How does a binder grip a greasy patch that is ringed with charge? On this target, a PilT domain protein from Spirochaetia, helices present aromatic and aliphatic side chains among acidic and other polar groups. Covering the former sheds water favorably, while burying the latter without partners has a cost.

The binder is a nanobody, with binding loops CDR1, CDR2 and CDR3. Every structure and effect on binding here is a prediction model's presumably reasonable guess, not a measurement.

Target sequence: MKRILIDTNIILDYLMNRDPFFENSKKIIDLCVNNIIECYIAAHTITNLFYILRKYYSYSERKEIILELYKIFTIIPIDDKKINLVLIDKDCKDIEDGLQIECAKEYDLDYIVTRNTSDFFNSKIKAIEHNIFITLIE

Starting nanobody: EVQLVESGGGLVQTGGSLRLSCTASGSMFLFKDMGWYRQVPGTQYELVAGIDERGSTDYEDSVKGRFTISRDNAKNTLYLQMNSLKPEDTGMYYCAGRRIFRLPESWGQGTQVTVSS

Predicted starting complex, target first:
């Protein structure tokens, strides 16, 4: 059973129906729901979702969405060690992507599933596009 | 666990109207897609009308212009307004939907619609 970190954008594309990525994001989410793969997200994905979804949902509605997400994803905590590793990494160009990489490393996950692997350049944990990952599992 | 309960079916003459309702026991906004399906006994279920969380609708060709699907998230209710009913619209009508982060689809028990000539 593959153990994967789900990039924040996969969840956003699914929740917000963002084409052309929605269908592949839905397929990844369905694999998580059916327990075909073990699905993880970094804790800061939660706060990113809360902020971005404010344009579409009330505060209480966003809490309900996050509670549903808790039922299928394992949340990897963000601690000072991961933050420090990201901040001292001179090759890190995006702190949020860097924190996802450190979470995937800590849990020794198989893949980071994303729509754009270039965002995860030099990750020790292999990044794979959702469309390619779906083919690998099927 | 979310329950869907249909109501509003009944007997109506050709050319008449009915409004079906489907009430969700939980928050309706959590459904990505909802729809009305119908079945004549011994046949497969067919999608009559669908609606997503943003209000985008889709209809079977035979009901376009006659049926209108809508949702009221504040009342946790999905509607199907059926106008200009024909005998071929007779069947059991089911409300169904798939919640975010959930499989399989949730289905109601159904409500009978009978259109007499």
């Amino acid at each position: 059973m593959k153990r994967i970190l789900i990039d924040t954008n996969i969840i956003l594309d699914y929740l917000m129906n963002r084409d052309p990525f929605f269908e592949n994001s839905k397929k990844i989410i369905d694999l998580c729901v059916n327990n075909i793969i073990e699905c993880y997200i970094a804790a800061h994905t939660i706060t990113n979702l809360f902020y971005i979804l404010r344009k579409y949902y009330s505060y209480s509605e966003r809490k309900e969405i996050i509670l549903e997400l808790y039922k299928i994803f394992t949340i990897i905590p963000i601690d000072d060690k991961k933050i420090n590793l990201v901040l001292i990494d001179k090759d890190c160009k995006d702190i949020e992507d860097g924190l996802q990489i450190e979470c995937a490393k800590e849990y020794d996950l198989d893949y980071i599933v994303t729509r754009n692997t270039s965002d995860f350049f030099n990750s020790k944990i292999k990044a794979i596009e959702h469309n390619i990952f779906i083919t690998l599992i099927e | 666990e979310v329950q869907l309960v249909e109501s509003g079916g009944g007997l109506v003459q050709t050319g008449g109207s009915l409004r079906l309702s489907c009430t969700a026991s939980g928050s309706m906004f959590l459904f990505k897609d909802m729809g009305w399906y119908r079945q004549v006994p011994g046949t497969q279920y067919e999608l009559v009308a669908g609606i997503d969380e943003r209000g985008s609708t889709d209809y079977e060709d035979s009901v376009k212009g006659r049926f209108t699907i809508s949702r009221d998230n504040a009342k946790n209710t999905l509607y199907l307004q059926m106008n200009s009913l024909k005998p071929e619209d007779t069947g059991m009508y089911y409300c169904a939907g798939r919640r975010i982060f959930r499989l399989p689809e949730s289905w109601g028990q159904g409500t009978q619609v009978t259109v007499s000539s």

Numbering runs sequentially along each chain, not by an antibody scheme. Residues belong to the binder unless marked as the target's.

What does Arg99Gly do, given that this CDR3 arginine forms a salt bridge with target Glu68?

Result: Predicted binding is greatly reduced, and no reliable complex emerges. Losing the charge pair may matter, and glycine may also loosen the loop.

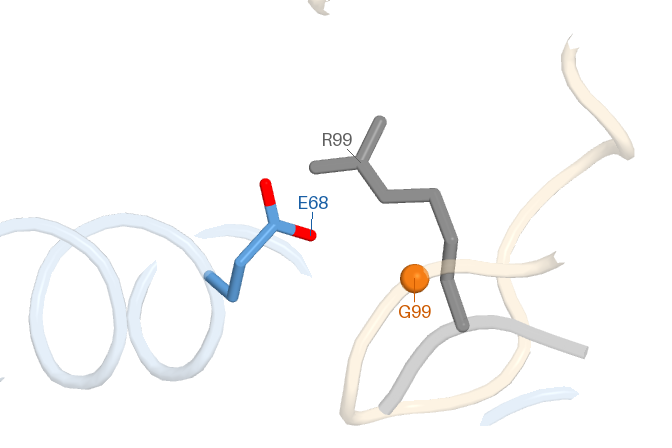
Arg99Gly beside target Glu68, with the old side chain gray, the new one orange and target residues blue. The close-ups each come from a single predicted structure, whose polar contacts are dashed; only those that persist from model to model count as bonds in the text.

In CDR1, Phe29 rests on target Tyr57, Glu61, Glu64 and Ile65. In CDR2, Glu53 hydrogen-bonds to target Asn17, and Arg54 to the backbone of target Met16. How does Phe29Ala + Glu53Asn + Arg54Met fare?

Result: Predicted binding is improved, making this the best design so far. Ala29 still touches target Tyr57 and Glu61. Asn53 hydrogen-bonds to target Asn17, Tyr57 and the Leu15 backbone, while Met54 lies against target Met16, Tyr56 and Tyr57. A closer CDR2 fit is a plausible reason, though this variant cannot apportion credit.

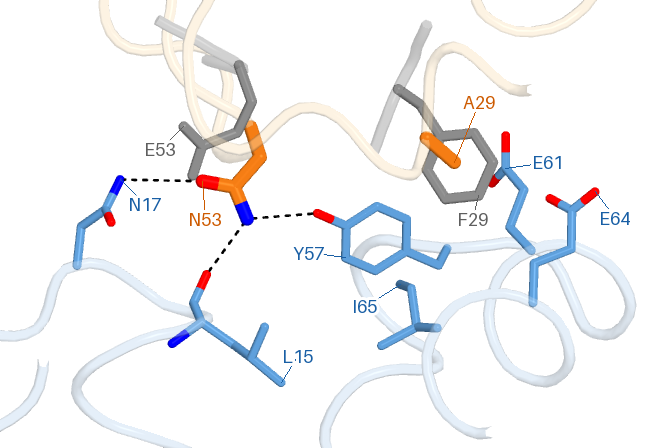
Phe29Ala and Glu53Asn with target Leu15, Asn17, Tyr57 and Glu61.

Leu30 in CDR1 now touches target Glu64, Ile65 and Glu68. What follows from Leu30Lys?

Result: The variant is predicted to bind far more weakly and cannot be placed with confidence. Despite the nearby acids, this spot probably needs nonpolar contact with target Ile65.

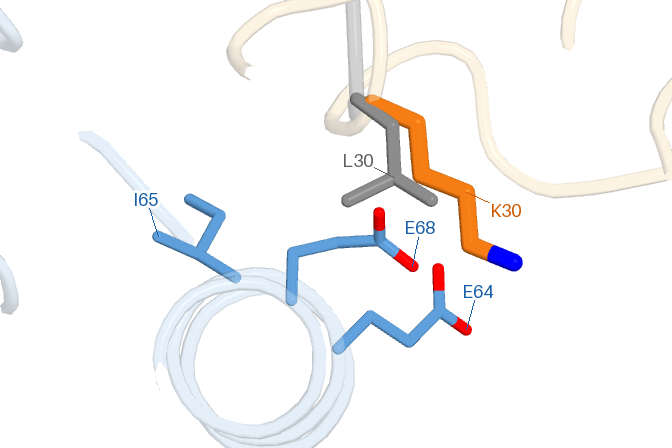
Leu30Lys with target Glu64, Ile65 and Glu68.

Ala29 and Met54 both touch target Tyr57, and Asp52 in CDR2 hydrogen-bonds to target Asn17. What about Ala29Ser + Asp52Asn + Met54Gly?

Result: Predicted binding is weaker, and the nanobody shifts. Ser29 hydrogen-bonds to target Glu61, but positions 52 and 54 make no lasting contact, which suggests that CDR2 has lost part of its hold.

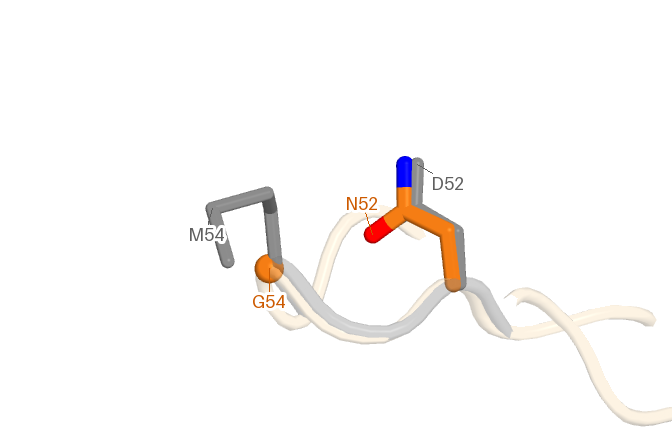
Met54Gly and Asp52Asn, with the old binder laid onto the new pose.

Phe101 in CDR3 nestles among target Tyr14, Ile29, Glu68, Leu69 and Ile72, its backbone hydrogen-bonded to that tyrosine. How does Phe101Tyr compare?

Result: The replacement is predicted to be very harmful, leaving no dependable binding pose. The added hydroxyl probably lacks room or a partner in this largely nonpolar pocket.

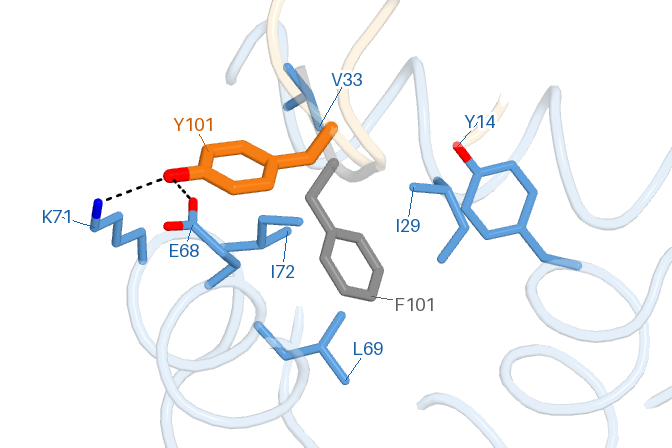
Phe101Tyr among target Tyr14, Ile29, Leu69 and Ile72.

Lys32 in CDR1 touches target Tyr14, Leu15 and Phe22, and hydrogen-bonds to target Asn17 and the Tyr14 backbone. What is the effect of Lys32Leu?

Result: This variant is predicted to bind more tightly and becomes the best design so far. Leu32 sits against target Tyr14 and Phe22, whose rings may prefer a neighbor with no charge to bury. The gain comes despite the loss of lysine's hydrogen bonds and of Arg102's salt bridge to target Glu68.

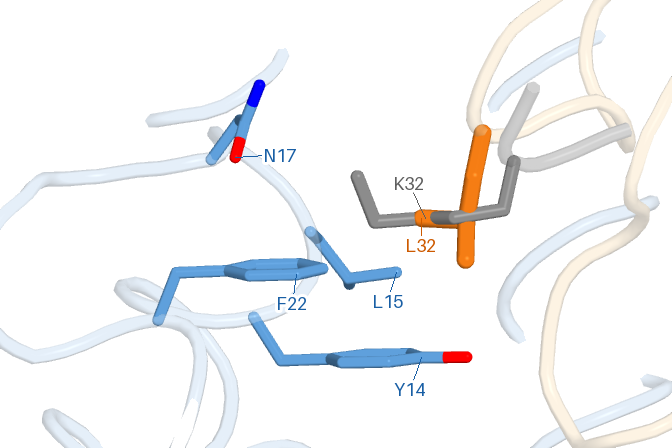
Lys32Leu with target Tyr14, Leu15, Asn17 and Phe22.

With Leu32 on those rings, Phe101 in its pocket and CDR3's Arg102 against target Asp30 and Val33, what does Leu32Phe + Phe101Tyr + Arg102Gly do?

Result: Predicted binding is much weaker, with no convincing complex. Tyr101 had this effect alone and may suffice here, so the other replacements cannot be judged.

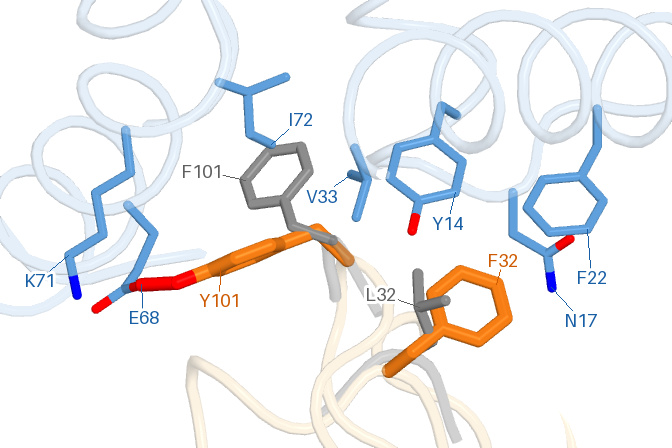
Phe101Tyr and Leu32Phe with target Tyr14, Phe22 and Ile72.

Asn53 bonds to target Tyr57 and the Leu15 backbone, Leu32 meets target Tyr14 and Phe22, and CDR3's Arg98 grazes target Phe22 and Lys26. How about Leu32Ile + Asn53Gly + Arg98Lys?

Result: Predicted binding is reduced. The nanobody moves, and none of the new residues keeps a steady contact. Isoleucine's different branching and the missing asparagine bonds could both contribute.

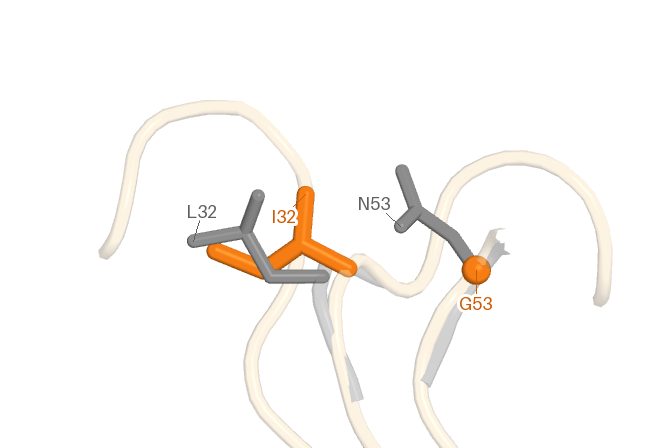
Asn53Gly and Leu32Ile, with the old binder laid onto the new pose.

Ala29 touches target Tyr57 and Glu61, Asn53 makes those same hydrogen bonds, and Leu103 in CDR3 touches target Glu68. Where does Ala29Phe + Asn53Val + Leu103Ala lead?

Result: The combination is predicted to be very harmful, and its placement is uncertain. Valine's side chain cannot hydrogen-bond, but no single cause can be picked out.

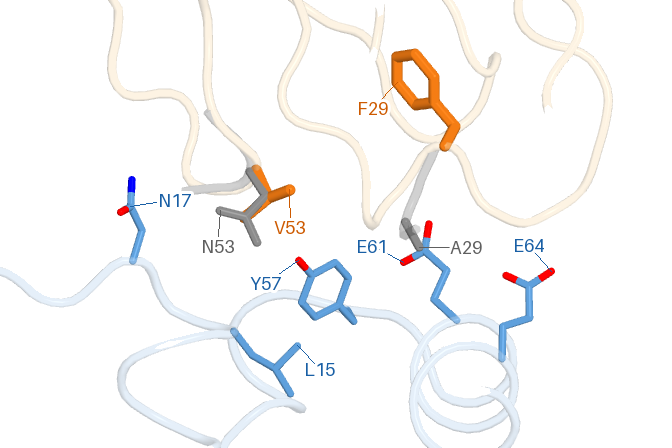
Asn53Val and Ala29Phe laid onto the earlier pose, near target Leu15, Asn17, Tyr57 and Glu61.

What happens with Phe101Ile, which exchanges the ring among target Tyr14, Ile29 and Leu69 for a branched chain?

Result: Predicted binding is sharply reduced. Ile101 touches target Glu68, Lys71 and Ile72 but leaves the rest of the pocket. Being hydrophobic is apparently not enough without the ring's reach and shape.

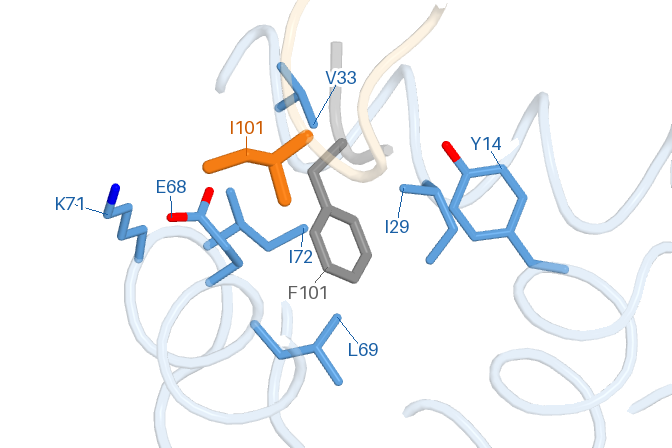
Phe101Ile with target Tyr14, Ile29, Glu68, Lys71 and Ile72.

Leu30 covers target Ile65, Asp52 bonds to target Asn17, and Leu103 meets target Glu68. How does Leu30Val + Asp52Glu + Leu103Val perform?

Result: It is predicted to bind more weakly. Val30 keeps target Glu64 and Glu68 but misses Ile65, Glu52 only brushes target Asn17, and Val103 meets target Val33. The thinner contacts at 30 and 52 may be responsible.

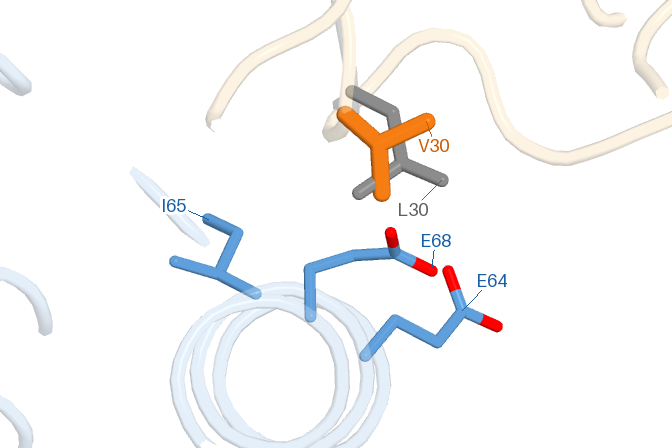
Leu30Val with target Glu64, Ile65 and Glu68.

Met54 lies on target Met16, Tyr56 and Tyr57. What does Met54Arg, a return to the starting residue, bring?

Result: Predicted binding is weaker. Arg54 touches target Met16 and Asn17 and bonds to the former's backbone, but leaves both tyrosines. This single replacement suggests that covering them is worth more than that hydrogen bond.

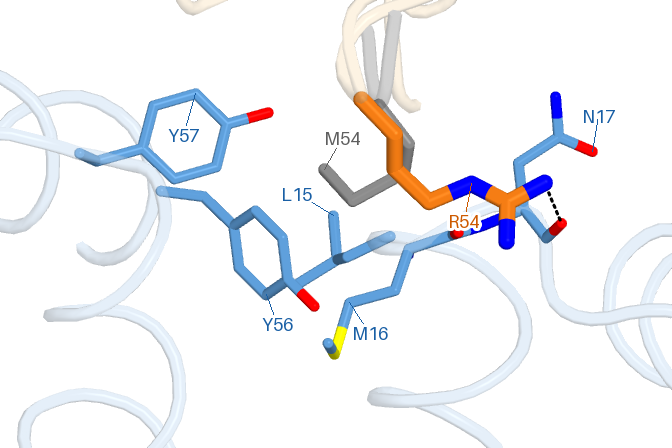
Met54Arg with target Met16, Asn17, Tyr56 and Tyr57.

Ala29 sits against target Tyr57 and Glu61. What comes of Ala29Asp?

Result: Predicted binding is greatly reduced, and the nanobody finds no well-defined position. Repulsion from target Glu61 and nearby Glu64 is the likely cause.

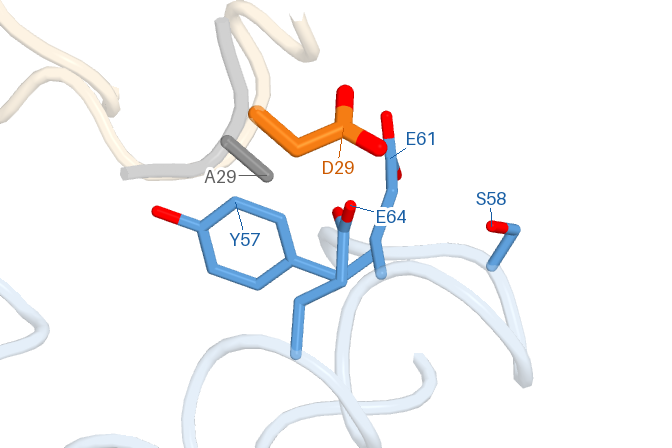
Ala29Asp laid onto the earlier pose, near target Tyr57, Glu61 and Glu64.

Consider Ala29 beside target Tyr57 and Glu61, Asp52 bonded to target Asn17, and Phe101 in its pocket. What does Ala29Leu + Asp52Glu + Phe101Leu do?

Result: The variant is predicted to bind much more weakly. Leu101 keeps most pocket contacts but misses target Ile29, Leu29 touches only target Tyr57, and Glu52 hardly reaches target Asn17. Asn53 and Met54 also lose target Tyr57, so the damage may be spread across the loops.

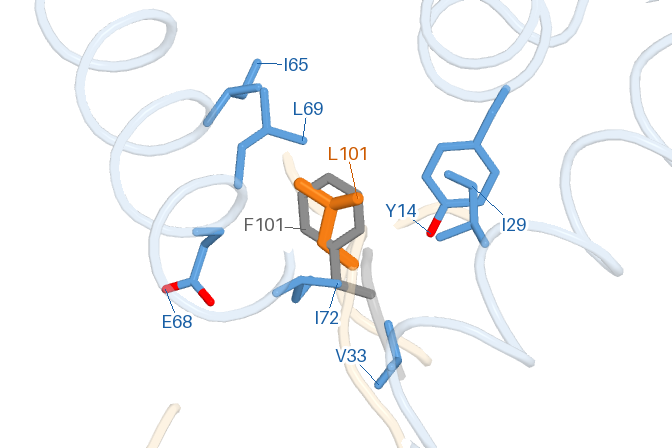
Phe101Leu with target Tyr14, Ile29, Leu69 and Ile72.

Asn53 hydrogen-bonds to target Tyr57 and the Leu15 backbone. How does Asn53Leu, similar in size but nonpolar, compare?

Result: It is predicted to be harmful. Leu53 touches both residues and bonds to the tyrosine through its backbone, but the bond to target Leu15 disappears. That stretch of backbone seems to prefer a polar partner.

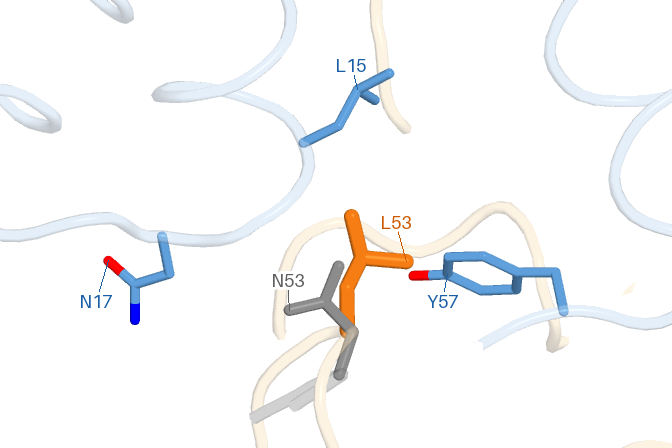
Asn53Leu with target Leu15, Asn17 and Tyr57.

Phe101 spans the pocket from target Tyr14 to Ile72. What follows from Phe101Pro?

Result: Predicted binding is far weaker. Pro101 touches only target Glu68 and Ile72, and the backbone bond to target Tyr14 is gone. Proline presumably underfills the pocket and may bend the loop.

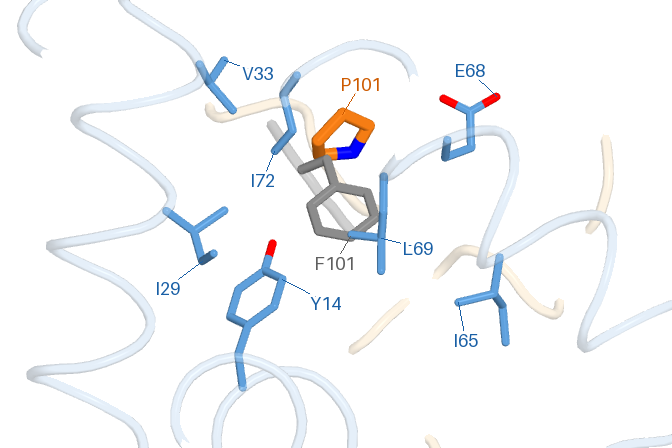
Phe101Pro with target Tyr14, Ile29, Glu68 and Ile72.

Asp52 hydrogen-bonds to target Asn17. What does the charge reversal Asp52Lys do?

Result: Predicted binding is stronger, and the replacement is kept. Lys52 rests against target Asn17, which now hydrogen-bonds to Asn53 and the Leu32 backbone, while Arg98 settles onto target Phe22. A positive charge may also suit nearby target Asp19, although no salt bridge appears.

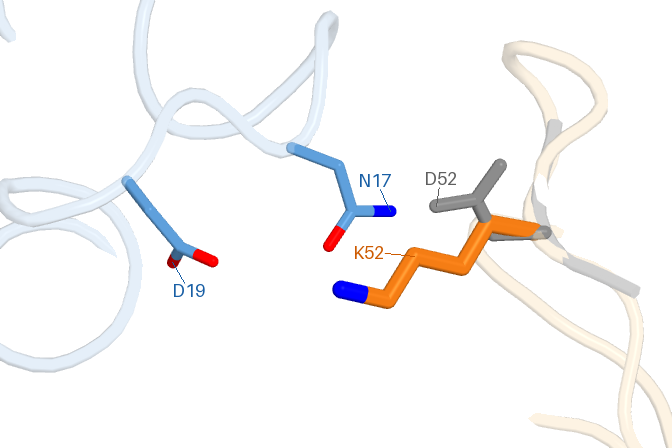
Asp52Lys with target Asn17 and Asp19.

The best design overall carries Phe29Ala + Lys32Leu + Asp52Lys + Glu53Asn + Arg54Met. It is predicted to bind far more tightly than the starting nanobody, with a confidently modelled interface.

Final nanobody: EVQLVESGGGLVQTGGSLRLSCTASGSMALFLDMGWYRQVPGTQYELVAGIKNMGSTDYEDSVKGRFTISRDNAKNTLYLQMNSLKPEDTGMYYCAGRRIFRLPESWGQGTQVTVSS

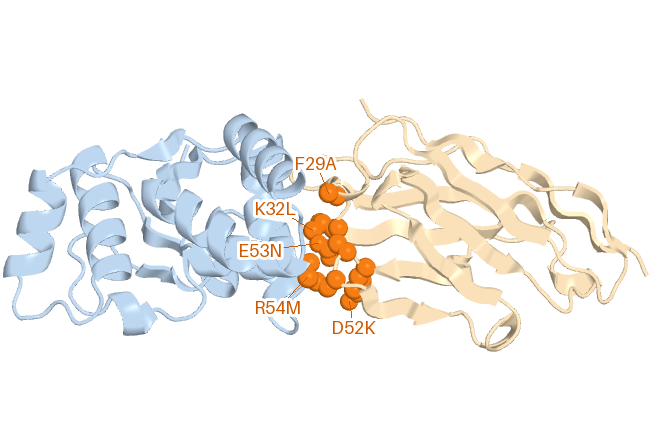
The final complex, with the target pale blue, the binder pale orange and side chains that differ from the start as orange spheres.

For this target, the predictions favor a nonpolar core of well-matched shapes. Phenylalanine at 101 fills the pocket lined by target Tyr14, Ile29, Leu69 and Ile72, with Ile100 alongside. Leucine at 30 covers target Ile65, leucine at 32 meets target Tyr14 and Phe22, and methionine at 54 covers target Tyr56 and Tyr57. Around that core, they favor asparagine at 53 for hydrogen bonds, lysine at 52 beside target Asn17, and arginine at 99 facing target Glu68. Alanine serves at 29, though its benefit is never isolated.

They disfavor a hydroxyl or a smaller side chain at 101, an acid at 29, a positive charge at 30 or 54, a nonpolar residue at 53 and glycine at 99. Even on this acidic surface, positive charge is predicted to help at particular polar spots, and to hurt where it displaces nonpolar packing.